# Shaping a minibinder against a Rhizobiaceae helix-turn-helix protein

The target is a helix-turn-helix domain-containing protein from Rhizobiaceae, or possibly one domain of it: MNPYSEPERLTIMLACCYKASQQHFSHLPLRYLISPPNHMLDAALARQVALYIFHEEFNVPRRRIVSMLGIARSTMLMAVRVIEARRADGVFDRMYHRVASRAGDLFMAELAKAAEAA

The starting design is a 92-residue minibinder: SLEEIISLLFDPPNSPVSPEKKKYFEKAQKENPPEITEVLLSNFKRLTEVSDPDERRERLSYIGWGLELWLLENYADDDEDDEDWEEEEEEE

## The site

The target offers hydrophobic surface at Leu41, Leu45, Val82 and Phe92, which the binder covers with helices 3 and 4. The binder's acidic tail, helix 5, lies along target Arg62, Arg63, Arg73, Leu77 and Arg81. However plausible, all structures and binding effects here are computed, not measured.

Each variant is built on the working design, the best so far, and compared with it. Target residues are labelled as such; all others belong to the binder.

## The tail and the central helices

Changing Glu73 to Gln and Glu88 to Asp improves predicted binding. Position 73 trades a hydrogen bond to target Thr75 for packing against target Met78. The shorter Asp88 gives up a salt bridge to target Arg62 and hydrogen-bonds to the backbone of target Arg63. Either change could be responsible, and both enter the working design.

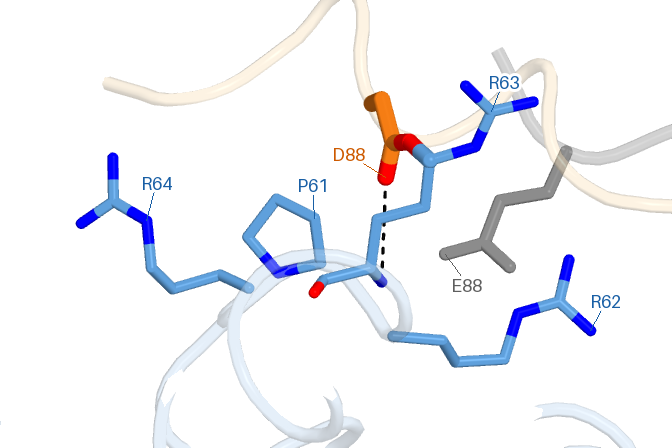
Glu88 to Asp near target Arg62 and Arg63, with the old binder laid onto the new pose, the old side chain gray, the new one orange and target residues blue. In every panel, a dashed line is a polar contact in that particular model; the discussion ignores those that don't recur across predictions.

With Ser42 to Leu, Trp65 to Arg and Asp88 to Arg, binding is expected to fall sharply. Trp65 covers target Leu45, Arg86, Val91, Phe92 and Met95, of which Arg65 keeps only Leu45 and Phe92. Arg88 loses hold of the target, Leu42 stays peripheral, and the pose shifts. Positive charge probably suits neither the largely hydrophobic patch nor the target's arginines.

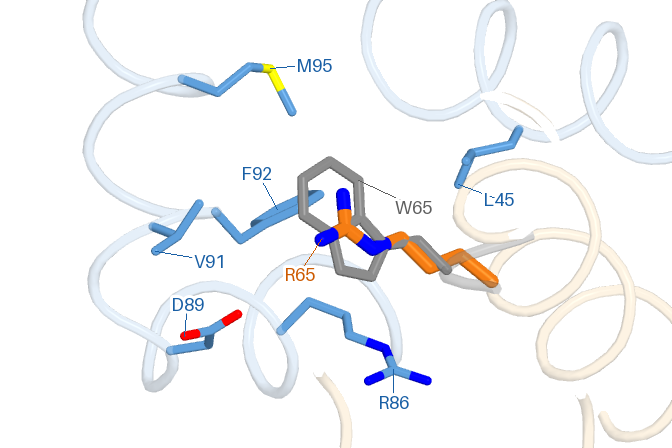
Trp65 to Arg among target Leu45, Arg86, Val91, Phe92 and Met95.

Following Glu38 to Ala and Tyr62 to Trp, the target is predicted to be bound less well. Trp62 still lies against target Phe25 and His27 but lacks tyrosine's hydrogen bond to target His24, while Ala38 loses a glancing contact with target His39. Either lost polar group could explain the decline.

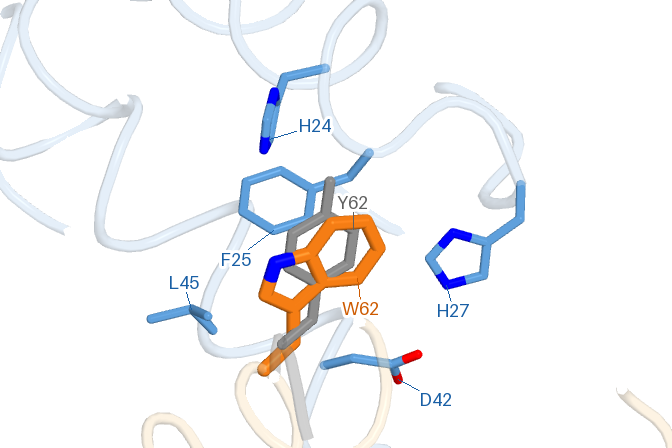
Tyr62 to Trp beside target His24, Phe25 and His27.

## Helix 5 and the target's arginines

The variant with Ser15 to Pro and Asp84 to Leu is modelled as about as good a binder as the working design. Asp84 only grazes target Arg62, whereas Leu84 makes a backbone hydrogen bond to it and rests against target Arg81. Position 15 stays marginal. The added contacts bring no clear benefit, and neither change is kept.

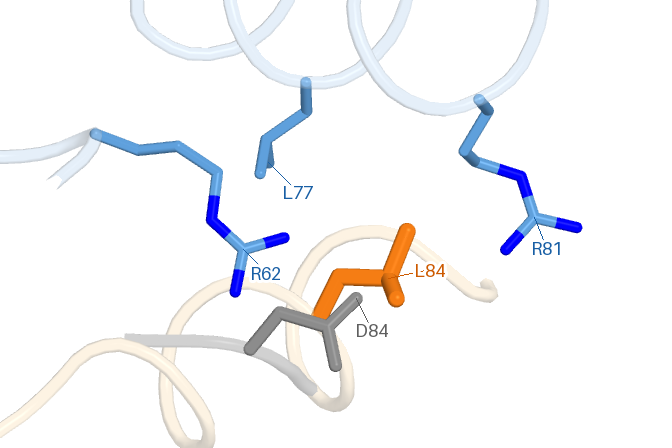
Asp84 to Leu near target Arg62, Leu77 and Arg81.

Changing Lys30 to Glu and Trp85 to Met makes the predicted interaction neither clearly stronger nor weaker. Position 30 has no lasting contact. Met85 loses target Val66 but retains target Arg62, Arg63, Arg73 and Leu77, suggesting that a flexible nonpolar chain can stand in for the ring. The working design is unchanged.

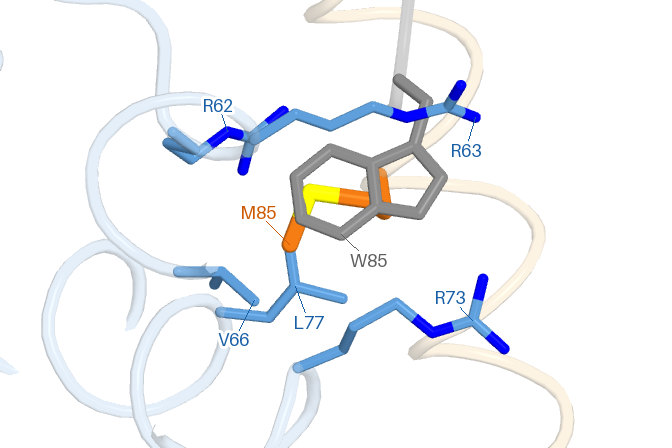
Trp85 to Met among target Arg62, Arg63, Val66, Arg73 and Leu77.

After Asp78 to Glu and Trp85 to Met, the binder is expected to bind about as strongly as before. Position 78 remains off the interface, and this time Met85 merely brushes target Arg62. Neither change is adopted, but the result suggests that the tryptophan's broad packing is dispensable.

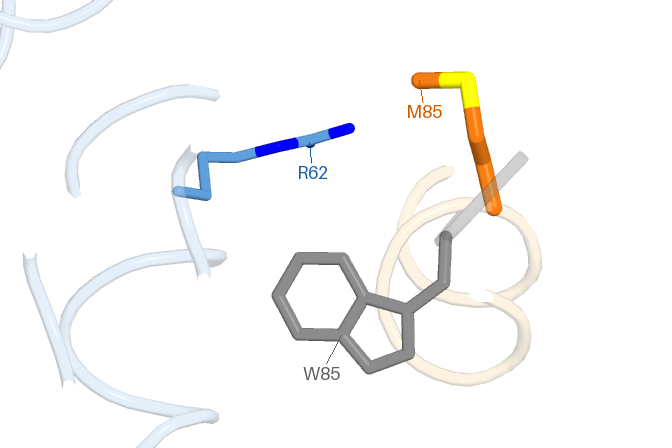
Trp85 to Met near target Arg62, with the old binder laid onto the new pose.

Changing Arg46 to His and Asp88 to Glu weakens predicted binding. Histidine, shorter and mostly uncharged, loses arginine's salt bridge to target Asp42 and its packing against target Met40. Glu88 leaves the backbone of target Arg63 for a salt bridge with target Arg62. Losing Arg46 is a plausible cause, though the reversal at 88 may contribute.

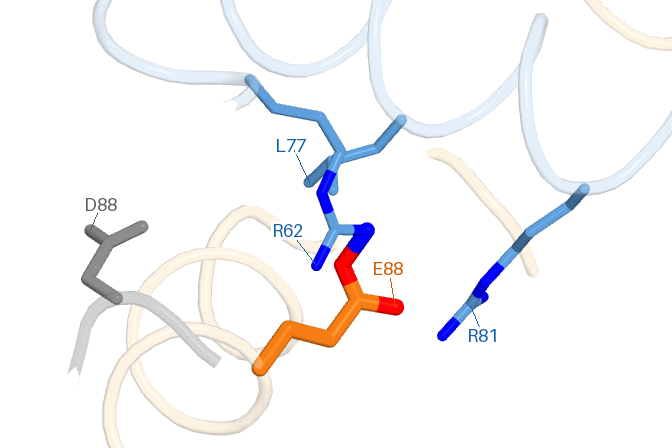
Asp88 to Glu near target Arg62, Leu77 and Arg81, with the old binder laid onto the new pose.

## Around target Leu41 and Val82

With Ser15 to Asp, Asn43 to Trp and Leu69 to Asn, binding is expected to drop far below that of the working design. No reliable complex emerges, so only the old contacts offer clues. Asn43 hydrogen-bonds to the backbone of target His39 and Leu41, a geometry tryptophan is unlikely to copy. Leu69 lies against target Gln48 and Val82, where asparagine would supply less nonpolar surface.

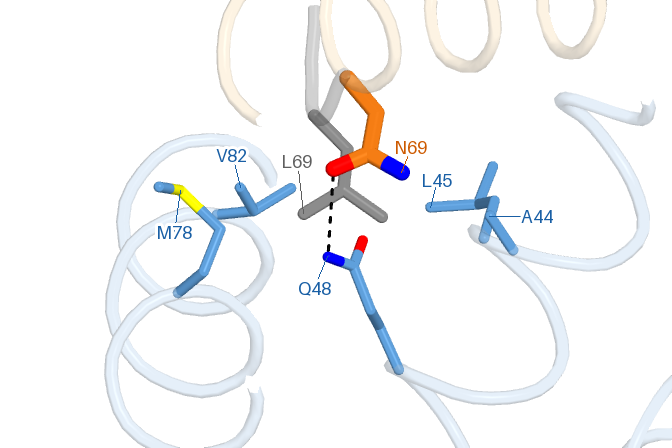
Leu69 to Asn near target Leu45, Gln48 and Val82.

Following Gly66 to Met, Glu87 to Leu and Glu91 to Asp, the target is predicted to be bound far worse. The binder's placement becomes uncertain. The two glutamates have little contact to lose, but Gly66 sits just beside target Leu41 and Leu45, where a side chain may not fit.

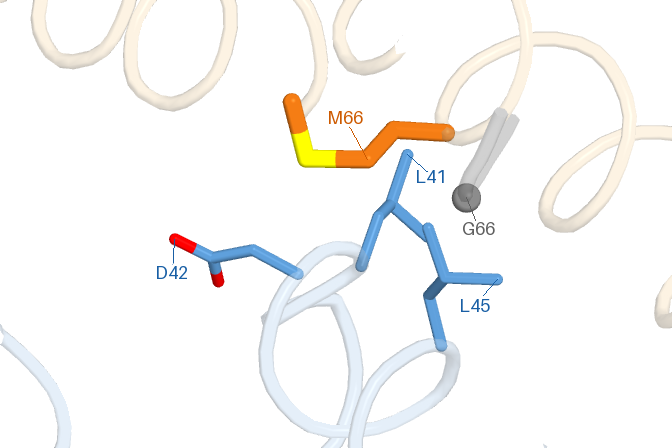
Gly66 to Met beside target Leu41, Asp42 and Leu45.

The variant with Glu68 to Val, Trp70 to Glu and Glu87 to Tyr is computed to be a much poorer binder. Its pose is unreliable, but valine cannot reproduce the Glu68 salt bridge to target Arg86, and Glu70 puts a charge where a ring covered target Leu41. Both are plausible costs.

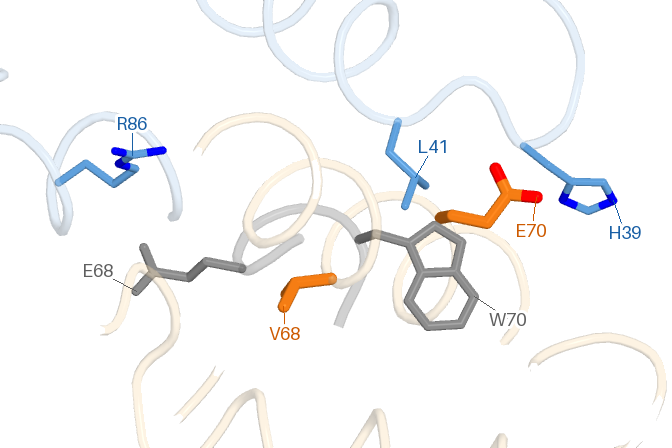
Trp70 to Glu and Glu68 to Val with target His39, Leu41 and Arg86.

Changing Gly66 to Asp, Leu72 to Ile and Glu91 to Leu makes the predicted interaction far weaker. There is no trustworthy arrangement to inspect. Aspartate might force a charge against target Leu41 and Leu45, while isoleucine's branching could disturb packing against target Met78 and Val82.

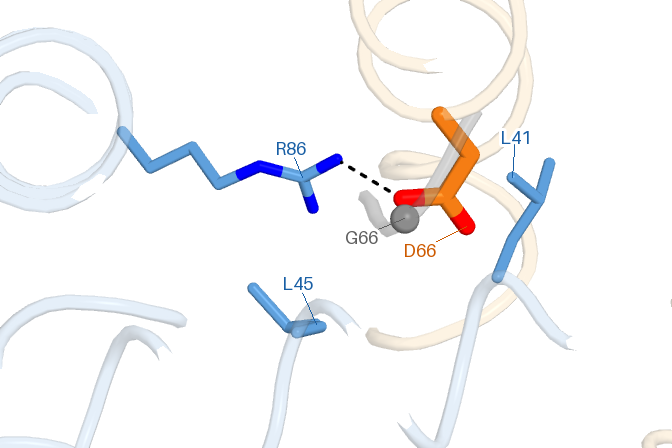
Gly66 to Asp with target Leu41, Leu45 and Arg86.

## The target's His24 and Leu77 patches

After Tyr62 to Glu, Leu72 to Met and Glu92 to Gln, the binder is expected to bind more strongly. Glu62 keeps the hydrogen bond to target His24 and the contact with target Phe25, so polarity may matter more here than a ring. Met72 still covers target Met78 and Val82, and Gln92 has no stable partner. Elsewhere, Ser18, Glu35 and Asp84 gain contacts with target Arg86, His39 and Arg81, respectively. All three changes carry forward, with their separate contributions unknown.

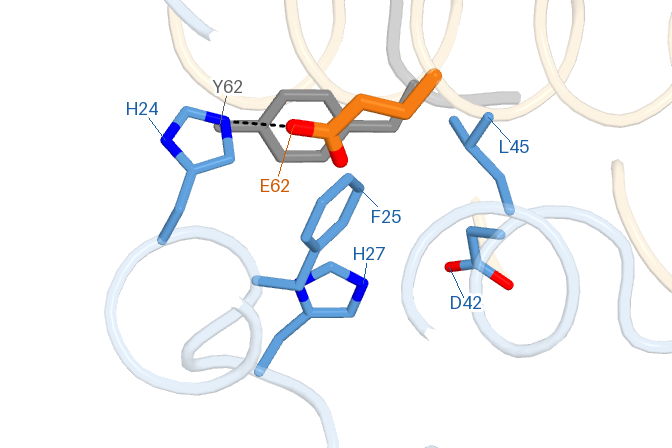
Tyr62 to Glu beside target His24, Phe25 and His27.

Changing Ser18 to Pro, Asp81 to Leu and Trp85 to Met improves predicted binding. Pro18 replaces a hydrogen bond to target Arg86 with packing. Leu81 surrenders a salt bridge to target Arg81 but spreads over target Ser74, Leu77 and Met78, a largely nonpolar surface that may suit it. Met85 covers less than tryptophan, settling against target Arg73 and Leu77. All three join the working design.

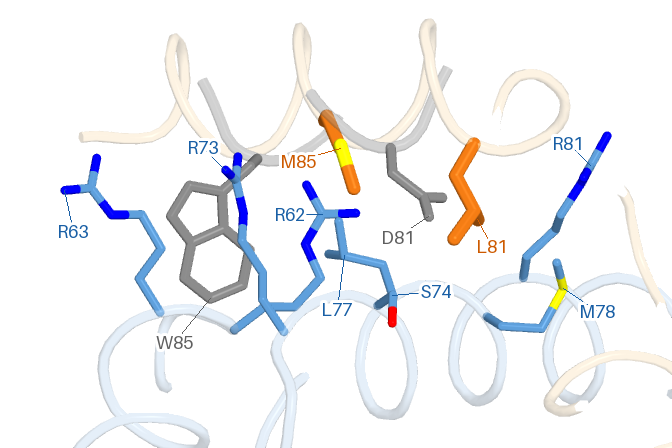
Trp85 to Met and Asp81 to Leu near target Arg73, Ser74, Leu77 and Met78.

## From target His39 across to Met78

With Glu35 to Asp, Asn43 to Gly and Leu81 to Met, binding is expected to decrease greatly. The binder cannot be placed with confidence. Glycine removes the amide that reaches the backbone of target His39 and Leu41, and Asp35 may be too short to hydrogen-bond to target His39. The effect of Met81 cannot be separated from these.

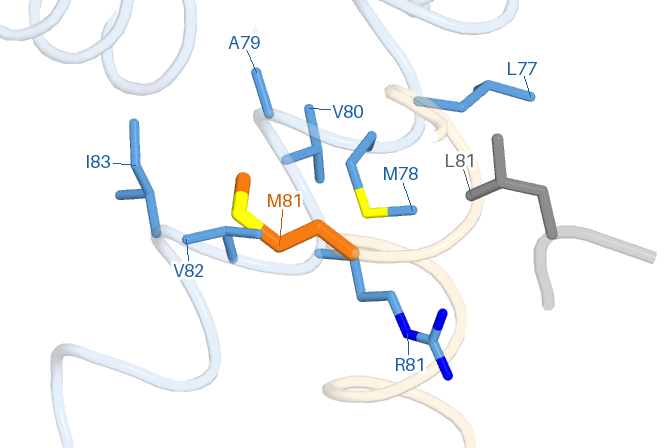
Leu81 to Met near target Leu77, Met78 and Arg81, with the variant laid onto the earlier pose.

Following Glu62 to Tyr, Ile63 to Leu and Gly66 to Trp, the target is predicted to be bound much less well. No dependable pose results. Tyr62 is accommodated in earlier designs and Ile63 only skims target Leu41, so suspicion falls on the bulky ring at 66.

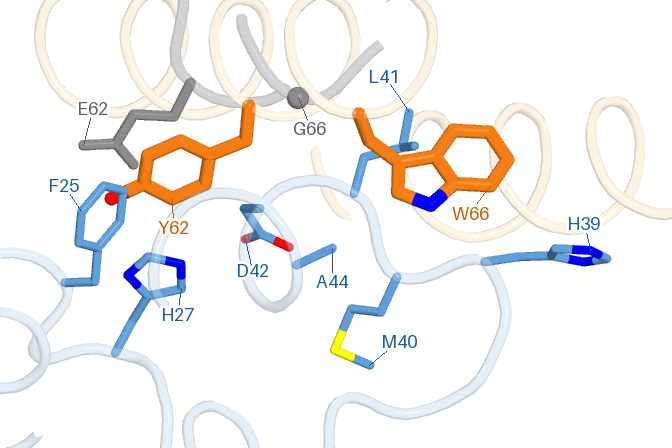
Glu62 to Tyr and Gly66 to Trp near target Phe25, His27 and Leu41, with the variant laid onto the earlier pose.

The variant with Glu38 to Ser and Trp70 to Met is modelled as a worse binder. The short serine loses a hydrogen bond to target His39. Met70 still meets target Leu41, though perhaps less snugly than the broad ring does.

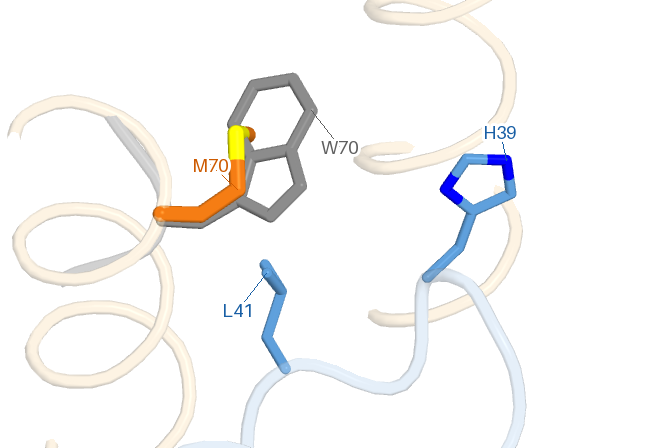
Trp70 to Met beside target His39 and Leu41.

Changing Glu4 to Arg and Asp84 to Leu makes the predicted interaction stronger. Position 4 stays off the interface, while Leu84 turns marginal contacts into packing against target Leu77, Met78 and Arg81. Leu81 releases target Leu77 and Met78, and Glu87 gains a salt bridge to target Arg81. Since Leu84 brings no gain in its earlier pairing, any benefit may depend on the altered tail. Both changes are kept.

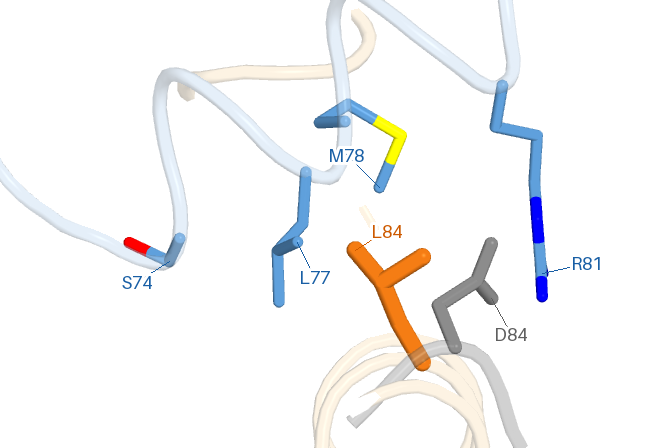
Asp84 to Leu among target Ser74, Leu77, Met78 and Arg81.

After Glu38 to Leu, Glu58 to Gln and Gly66 to Asn, the binder is expected to bind far more weakly. The complex is too uncertain to read. Leucine cannot supply the hydrogen bond to target His39, and Asn66 may crowd target Leu41 and Leu45. Glu58 has only a faint contact with target His24 to lose.

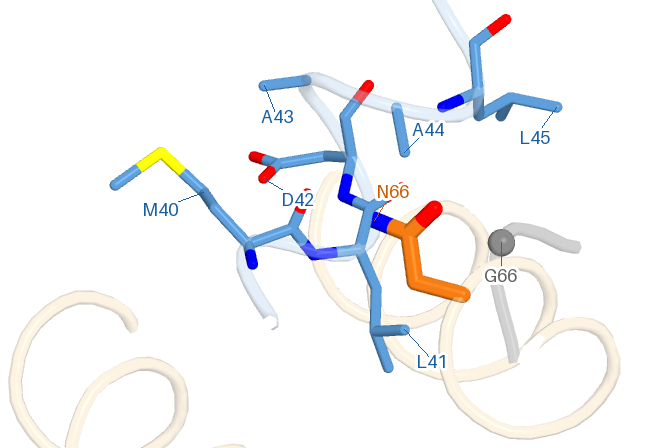
Gly66 to Asn near target Leu41, Asp42 and Leu45, with the variant laid onto the earlier pose.

## The whole interface

The best design carries Arg4, Pro18, Glu62, Met72, Gln73, Leu81, Leu84, Met85 and Asp88. Its interface is confidently modelled, and it is predicted to bind far better than the starting design: SLERIISLLFDPPNSPVPPEKKKYFEKAQKENPPEITEVLLSNFKRLTEVSDPDERRERLSEIGWGLELWLMQNYADDDELDELMEEDEEEQ

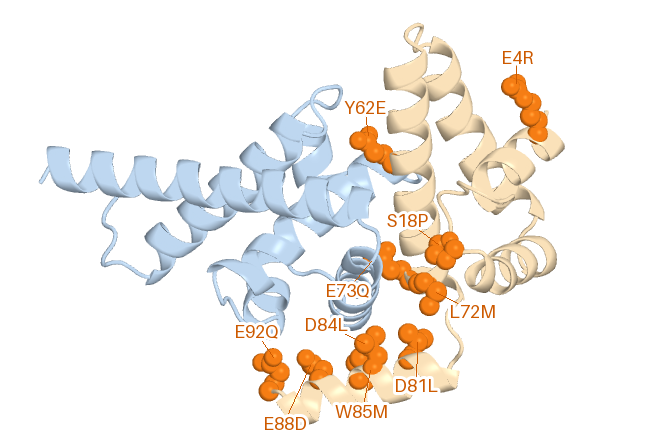
The final complex, with the target pale blue, the binder pale orange and side chains that differ from the start as orange spheres.

The predictions favor a hydrophobic face on helix 4: Trp65 against target Leu45 and Phe92, Trp70 against target Leu41, and Leu69 and Met72 against target Val82. Around it they favor matched polar partners: Asn43 for the target backbone, Glu35 and Glu38 for target His39, Arg46 for target Asp42, Glu62 for target His24 and Glu68 for target Arg86. In the tail, they favor nonpolar side chains near target Leu77 and Met78, with acids such as Glu87 and Asp88 facing the target's arginines.

They argue against adding a side chain at Gly66, replacing Asn43, or putting charged or polar residues at 65, 69 or 70. Because every variant combines changes, each of these preferences remains an inference.